# Side-chain replacements in a nanobody against a Mucorales BTB domain protein

The target is a potassium channel tetramerisation-type BTB domain-containing protein from Mucorales.

Target sequence: MFETSQSTLGRDTNSLLATMFSGRHPISAESDGSYFIDRDPSHFRLVLNYLRDLRIPPTVLQDVKIRQELLQEAKYYRIDGLINILQ

Starting nanobody, numbered sequentially along the chain: QVQLVESGGGLVQAGGSLRLSCTASGRTDDIELMAWFRQAPGKEREFLATVFWGNGRTYYMDSVKGRFTISRDKGKNTVYLQMDSLKPEDTAVYYCTALAVDRRIKIYWGQGTQVTVSS

Predicted starting complex, target first:
């Protein structure tokens, strides 16, 4: 189990939200007024779990494929704390 | 789909307090977090605070930490922003947002509520 500081998690959460709301990446407006991001929701759930629970499960860290895919998402959202853990 | 309705904005004297509310309706089961942003005239939108819906964990930007408190009431599908020690630079339109994850990663915005802090 990996642990990280509260200040790192604050910066990581800000990076996620800034990426999602920045307008730098095309997002589609739905007829119901929502916007969606064309990324894999299952990988995104792993990012959310990290930010919510302050840890990464050992099963995620031990699976080379899942770890590499999660690293790609962390880089996309510019989540430095998560990148450092997964490298 | 989710609809977000903000309330609680208004005019307040410097040093005063306001409490903003945002109630979510519709398909709210997939909401993972709710957040508050603000946009002052001539500036970009600024993230302020977020609360994770499941466990209530919160994060704050340094600019508001200690003065603003985000909280939620899951039974009312409502997130709050308690704003204390308000300063004229807090004058902005405040927006509620919700992040929902189902088959897609969806973002919902409220229409915003104006907060004006007079000196």
């Amino acid at each position: 189990m990996f642990e990280t500081s509260q200040s790192t998690l604050g910066r990581d959460t800000n990076s996620l939200l800034a990426t999602m709301f920045s307008g730098r990446h095309p997002i589609s407006a739905e007829s119901d007024g929502s916007y969606f991001i064309d990324r894999d929701p299952s990988h995104f759930r792993l990012v959310l779990n990290y930010l919510r629970d302050l840890r990464i499960p050992p099963t995620v860290l031990q699976d080379v494929k899942i770890r590499q895919e999660l690293l790609q998402e962390a880089k996309y959202y510019r989540i430095d704390g998560l990148i450092n853990i997964l490298q | 789909q989710v609809q977000l309705v903000e309330s609680g904005g208004g005019l307040v004297q410097a040093g005063g307090s306001l409490r903003l509310s945002c109630t979510a309706s519709g398909r709210t089961d997939d909401i993972e977090l709710m957040a508050w942003f603000r946009q002052a005239p001539g500036k970009e939108r600024e993230f302020l605070a977020t609360v994770f819906w499941g466990n209530g964990r919160t994060y704050y930007m340094d600019s508001v930490k200690g003065r603003f408190t985000i909280s939620r009431d899951k039974g009312k599908n409502t997130v709050y922003l308690q704003m204390d020690s308000l300063k004229p630079e807090d004058t902005a339109v405040y927006y509620c947002t919700a992040l929902a994850v189902d088959r897609r990663i969806k973002i919902y915005w409220g229409q915003g509520t104006q907060v004006t802090v007079s000196s």

All structures and effects described here come from computation, not from experiment.

## L33→R

The L33→R mutant, altered in CDR1, ranks far below the starting design, which remains the template. Binder L33 only grazes target L17 and L48, yet with arginine no reliable complex is predicted. A long, charged side chain is probably hard to accommodate beside these leucines.

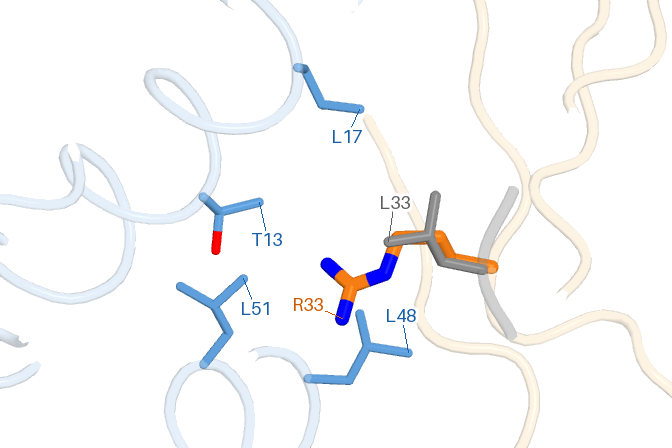
L33→R near target T13, L17, L48 and L51, with the old side chain gray, the new one orange and target residues blue. These views use one predicted model apiece and draw its polar contacts as dashes; only those that persist from model to model count as bonds in the text.

## F52→S

With F52→S in CDR2, the mutant underperforms the template in silico and is dropped. The phenylalanine rests against target L51 and R52, whereas serine makes no lasting contact. Binder E32 and N55 also lose their polar links to target R52, and binder R57 leaves target L54. The ring appears to support a whole cluster of interactions.

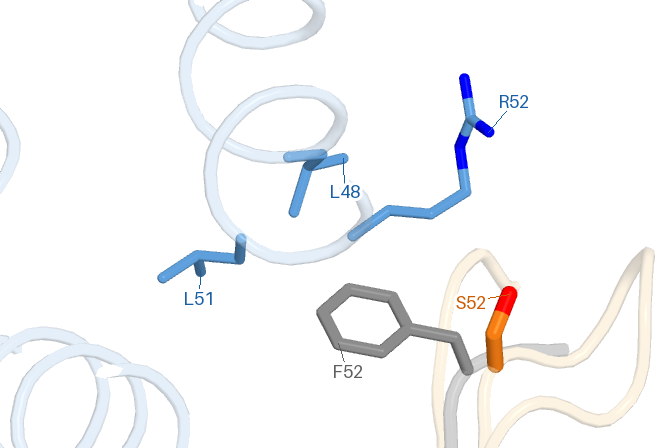
F52→S beside target L48, L51 and R52.

## E32→T and N55→Y

Combining E32→T in CDR1 with N55→Y in CDR2 leaves the rank about level, and the template stays. Threonine still touches target L48 but cannot make the glutamate's salt bridges to target R45 and R52. Tyrosine lies against target R52 without the asparagine's hydrogen bond to its backbone. New contacts, including a hydrogen bond from binder Y59 to the backbone of target G10, may offset these losses.

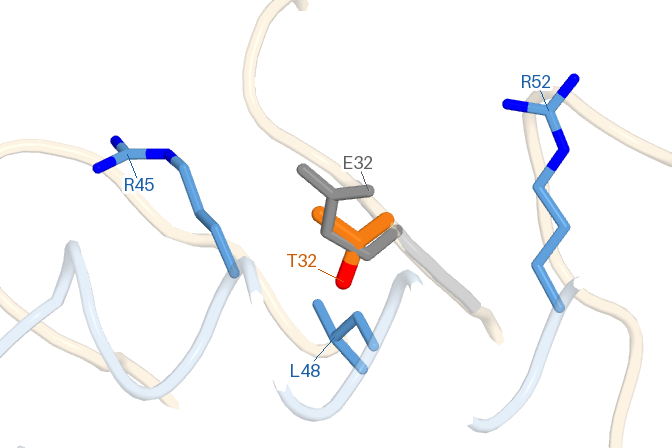
E32→T with target R45, L48 and R52.

## Y59→W and I107→L

The mutant carrying Y59→W in CDR2 and I107→L in CDR3 performs much like the template and is not kept. Tryptophan retains contact with target G10 and T13 but loses L9 and the hydrogen bond to the L51 backbone. Leucine, like isoleucine, meets target M20, F21 and I37, while binder L33 and T50 gain contact with target L17. The two replacements could be neutral or could cancel each other.

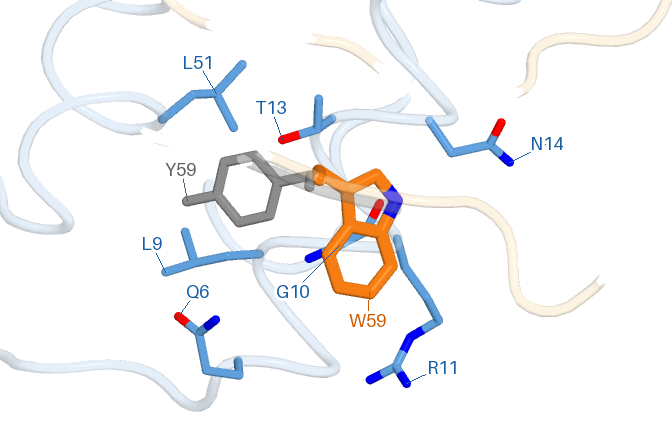
Y59→W near target Q6, L9, G10, T13 and L51.

## D102→G and K106→L

Two CDR3 replacements, D102→G and K106→L, together make little difference to the rank, so neither is adopted. Position 102 only brushes target P41 and R45 with either residue. At 106, leucine settles against target F36, which lysine scarcely reaches, but this hydrophobic contact brings the pair no net benefit.

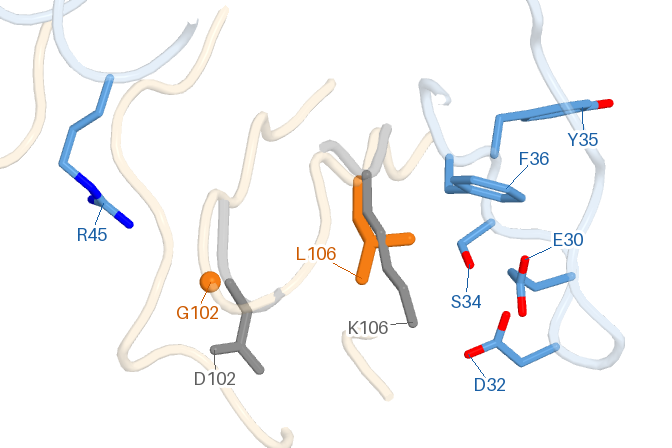
K106→L and D102→G with target E30, S34, F36 and R45.

## R104→M

R104→M in CDR3 ranks alongside the template, which is retained. Methionine preserves the packing on target F36 but gives up the salt bridge to target E30, and binder T50 gains contact with target L17. The charge at 104 seems dispensable here.

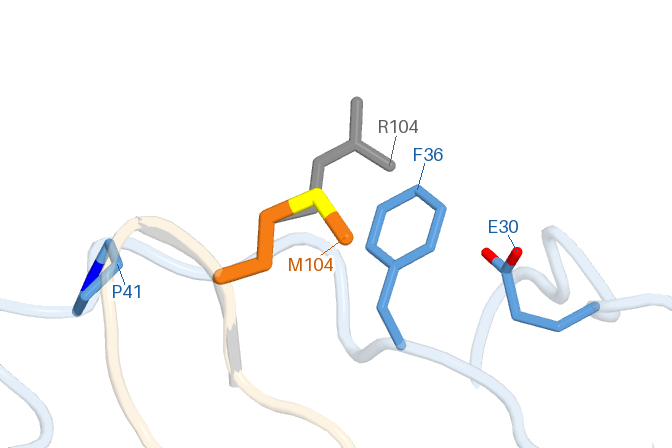
R104→M beside target E30, F36 and P41.

## E32→W

The E32→W mutant neither outperforms nor underperforms the template in silico, and is set aside. In place of salt bridges to target R45 and R52, the indole spreads over both arginines, L48 and N49. The broader packing may compensate for the lost charge pairing.

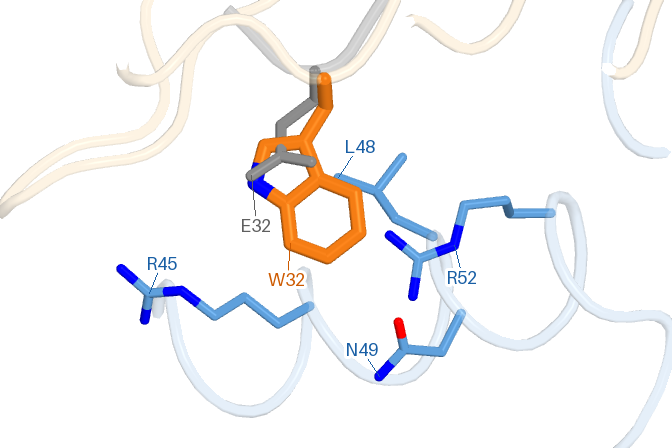
E32→W against target R45, L48, N49 and R52.

## E32→Q

Rank is again essentially unchanged with E32→Q, and the template keeps its glutamate. Glutamine, similar in size but neutral, holds the contact with target L48 and loses both salt bridges. No new contact makes up for them, suggesting that they contribute little, perhaps because water competes for the charges.

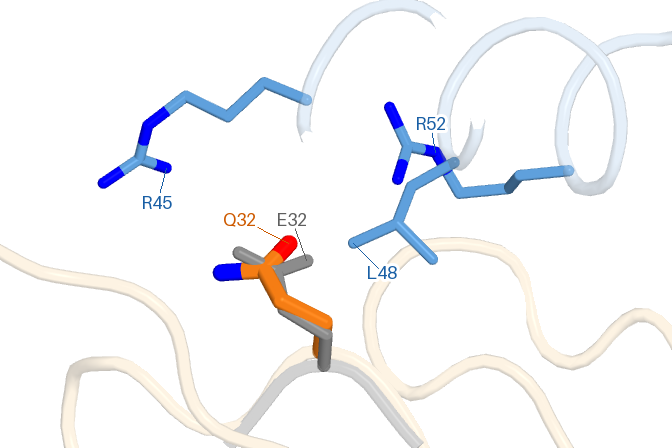
E32→Q with target R45, L48 and R52.

## F52→Y and Y59→F

Making F52→Y and Y59→F together in CDR2 gives a lower-ranking mutant, which is discarded. Binder Y52 still lies against target L51 and R52, although binder E32 and N55 lose their polar links to that arginine. Without its hydroxyl, binder F59 cannot hydrogen-bond to the target L51 backbone, and it shifts from G10 and T13 toward Q6. Either replacement could be responsible, though the earlier W59 mutant lost the same bond without falling in rank.

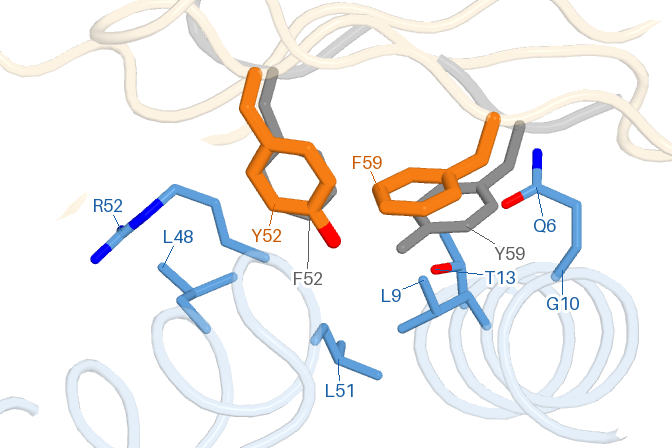
Y59→F and F52→Y near target Q6, L9, G10, T13, L51 and R52.

## G54→S and I107→L

With G54→S in CDR2 and I107→L in CDR3, the mutant outperforms the template in silico by a wide margin and takes its place. Serine makes only glancing contact with target R52, where glycine had no steady partner. Leucine keeps the packing on target M20, F21 and I37 and the backbone hydrogen bond to Y35. Binder L33, F37 and T50 all gain contact with target L17, hinting at a better seating of the nanobody. Since I107→L brought no gain alongside Y59→W, the credit belongs to the pair.

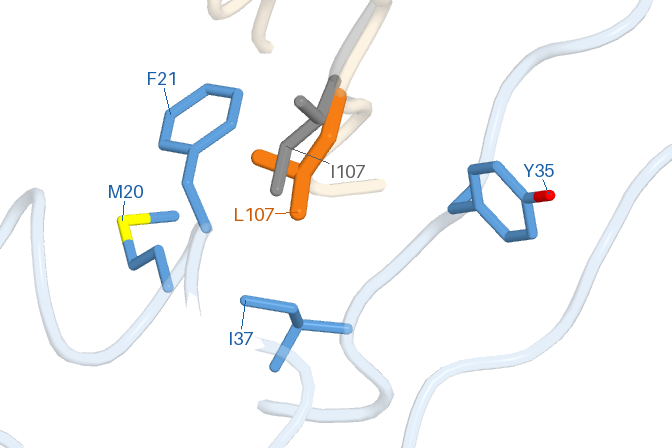
I107→L among target M20, F21, Y35 and I37.

## I105→M and L107→I

The CDR3 mutant with I105→M and L107→I ranks far lower than the new template and is rejected. Methionine keeps the contacts with target R39, P41 and F44 and adds packing on I37. The restored isoleucine at 107 loses target I37, and binder L33 and T50 withdraw from target L17. Leucine's branching may fit this site better, but methionine could equally contribute to the drop.

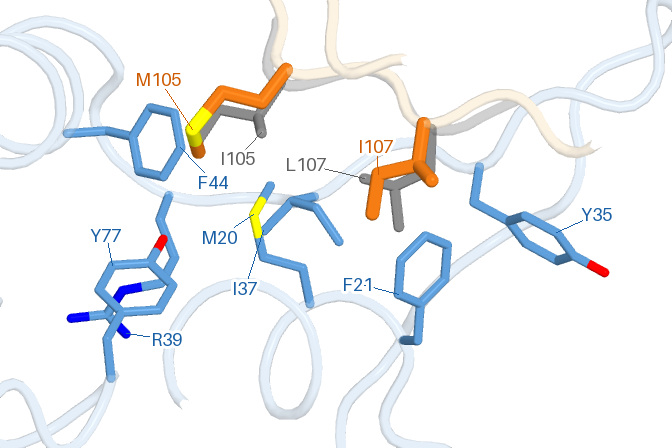
I105→M and L107→I with target M20, F21, I37, R39 and F44.

## R57→H and L107→A

Pairing R57→H in CDR2 with L107→A in CDR3 underperforms heavily in silico, so the template stands. Histidine keeps the hydrogen bond to the backbone of target R52 and the contact with L54, but no longer packs against R52. Alanine retains the backbone bond to target Y35 and touches F21, yet is too short for M20 and I37. An underfilled hydrophobic site is a likely cause, although the replacements are not tested separately.

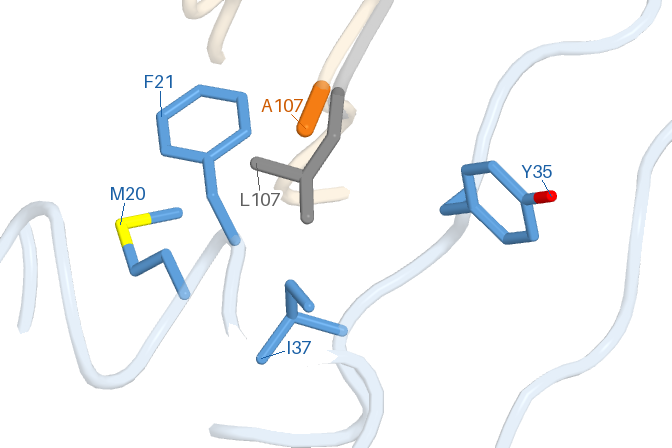
L107→A beside target M20, F21, Y35 and I37.

## K106→Y

K106→Y in CDR3 ranks higher, and this mutant becomes the template. Lysine hardly engages the target, whereas tyrosine lies across target E30, S34 and F36 and hydrogen-bonds to E30. Binder Y108 loses its packing on target S34. A flat ring with a polar tip seems to suit this mixed surface, offering more than leucine, which packed only on F36 in an earlier double mutant.

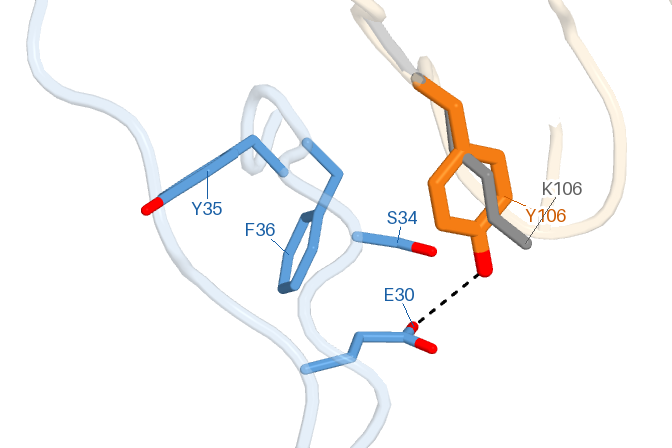
K106→Y against target E30, S34, Y35 and F36.

## L99→V

The L99→V mutant, also in CDR3, outperforms the template in silico and is carried forward. Although smaller, valine keeps target M20 and F44 and adds F21, perhaps because it lets the loop sit closer. Binder R103 gains a salt bridge to target E30. At target R45, the backbone of binder D102 takes over a hydrogen bond from V101, and the salt bridge from binder E32 is lost.

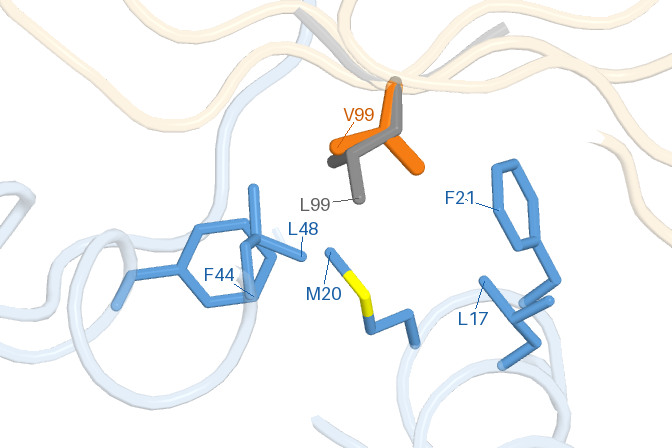
L99→V among target L17, M20, F21, F44 and L48.

## I105→G

I105→G lowers the rank sharply, and the template is unchanged. The backbone hydrogen bond to target I37 survives, but the packing on target R39, P41 and F44 disappears. Farther away, binder L33 and T50 lose target L17, and framework E44 loses a salt bridge to target R24. Glycine probably leaves a cavity and loosens CDR3.

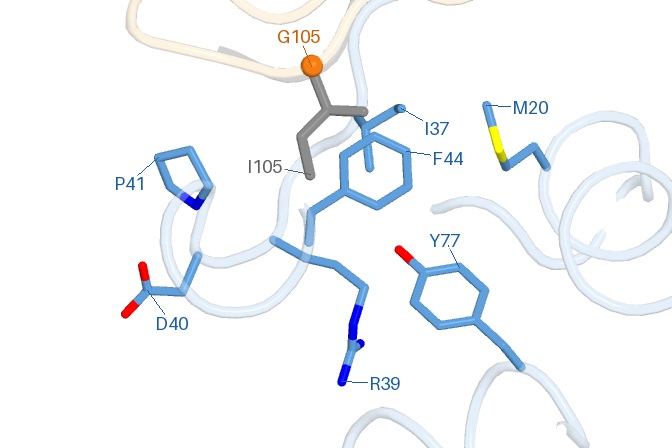
I105→G near target I37, R39, P41 and F44.

## Y108→F

Y108→F in CDR3 ranks about even with the template and is not adopted. Tyrosine only skims target F21 and S34, and phenylalanine skims F21 alone, so the hydroxyl appears to matter little.

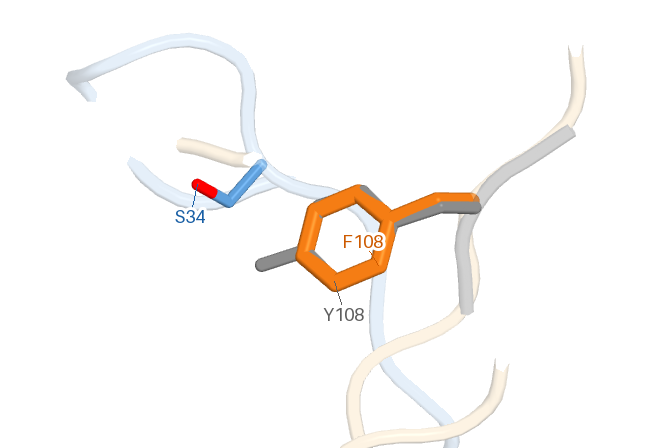
Y108→F beside target S34.

## I105→F

With I105→F, the mutant ranks lower and the template is kept. The ring holds target P41 and F44 but trades R39 for R45 and L48. Binder V99 and V101 both lose target F44, and framework R45 loses a hydrogen bond to the backbone of target F21. The bulkier side chain seems to crowd its neighbors off the surface.

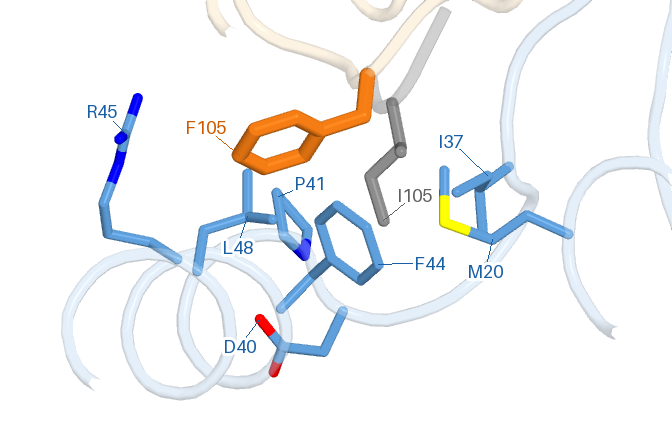
I105→F with target I37, P41, F44, R45 and L48.

## What this target wants from a binder

The best design carries G54→S, L99→V, K106→Y and I107→L. It ranks far above the starting nanobody, and its interface is predicted with confidence.

Final sequence: QVQLVESGGGLVQAGGSLRLSCTASGRTDDIELMAWFRQAPGKEREFLATVFWSNGRTYYMDSVKGRFTISRDKGKNTVYLQMDSLKPEDTAVYYCTAVAVDRRIYLYWGQGTQVTVSS

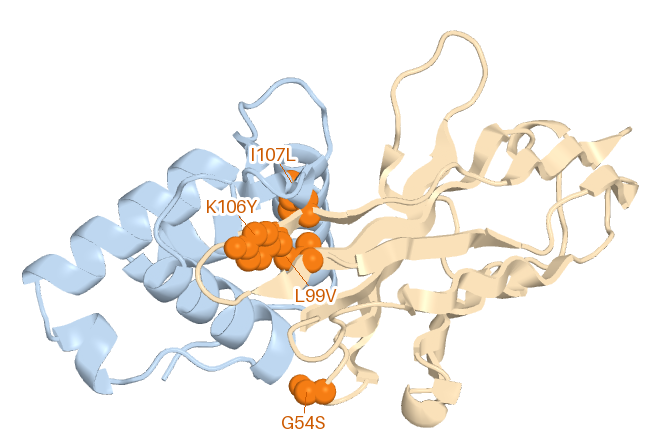
The final complex, with the target pale blue, the binder pale orange and side chains that differ from the start as orange spheres.

The predictions favor a CDR3 that pairs its backbone with the target strand at Y35 and I37 while fitting aliphatic side chains against target M20, F21, I37 and F44. Size appears critical: valine ranks above leucine at binder position 99, and isoleucine above both glycine and phenylalanine at 105. Leucine is the preferred choice at 107, with serine at 54, though neither is tested alone. At 106, the predictions favor tyrosine, which covers target F36 and hydrogen-bonds to E30.

Outside CDR3, they favor phenylalanine at binder position 52 against target L51 and R52, and leucine at 33 beside target L17. The salt bridges from binder E32 and R104 and the hydroxyl of Y108 appear negotiable. The changes to avoid are arginine at 33, stripping away the side chains at 52, 105 and probably 107, and overfilling the site at 105.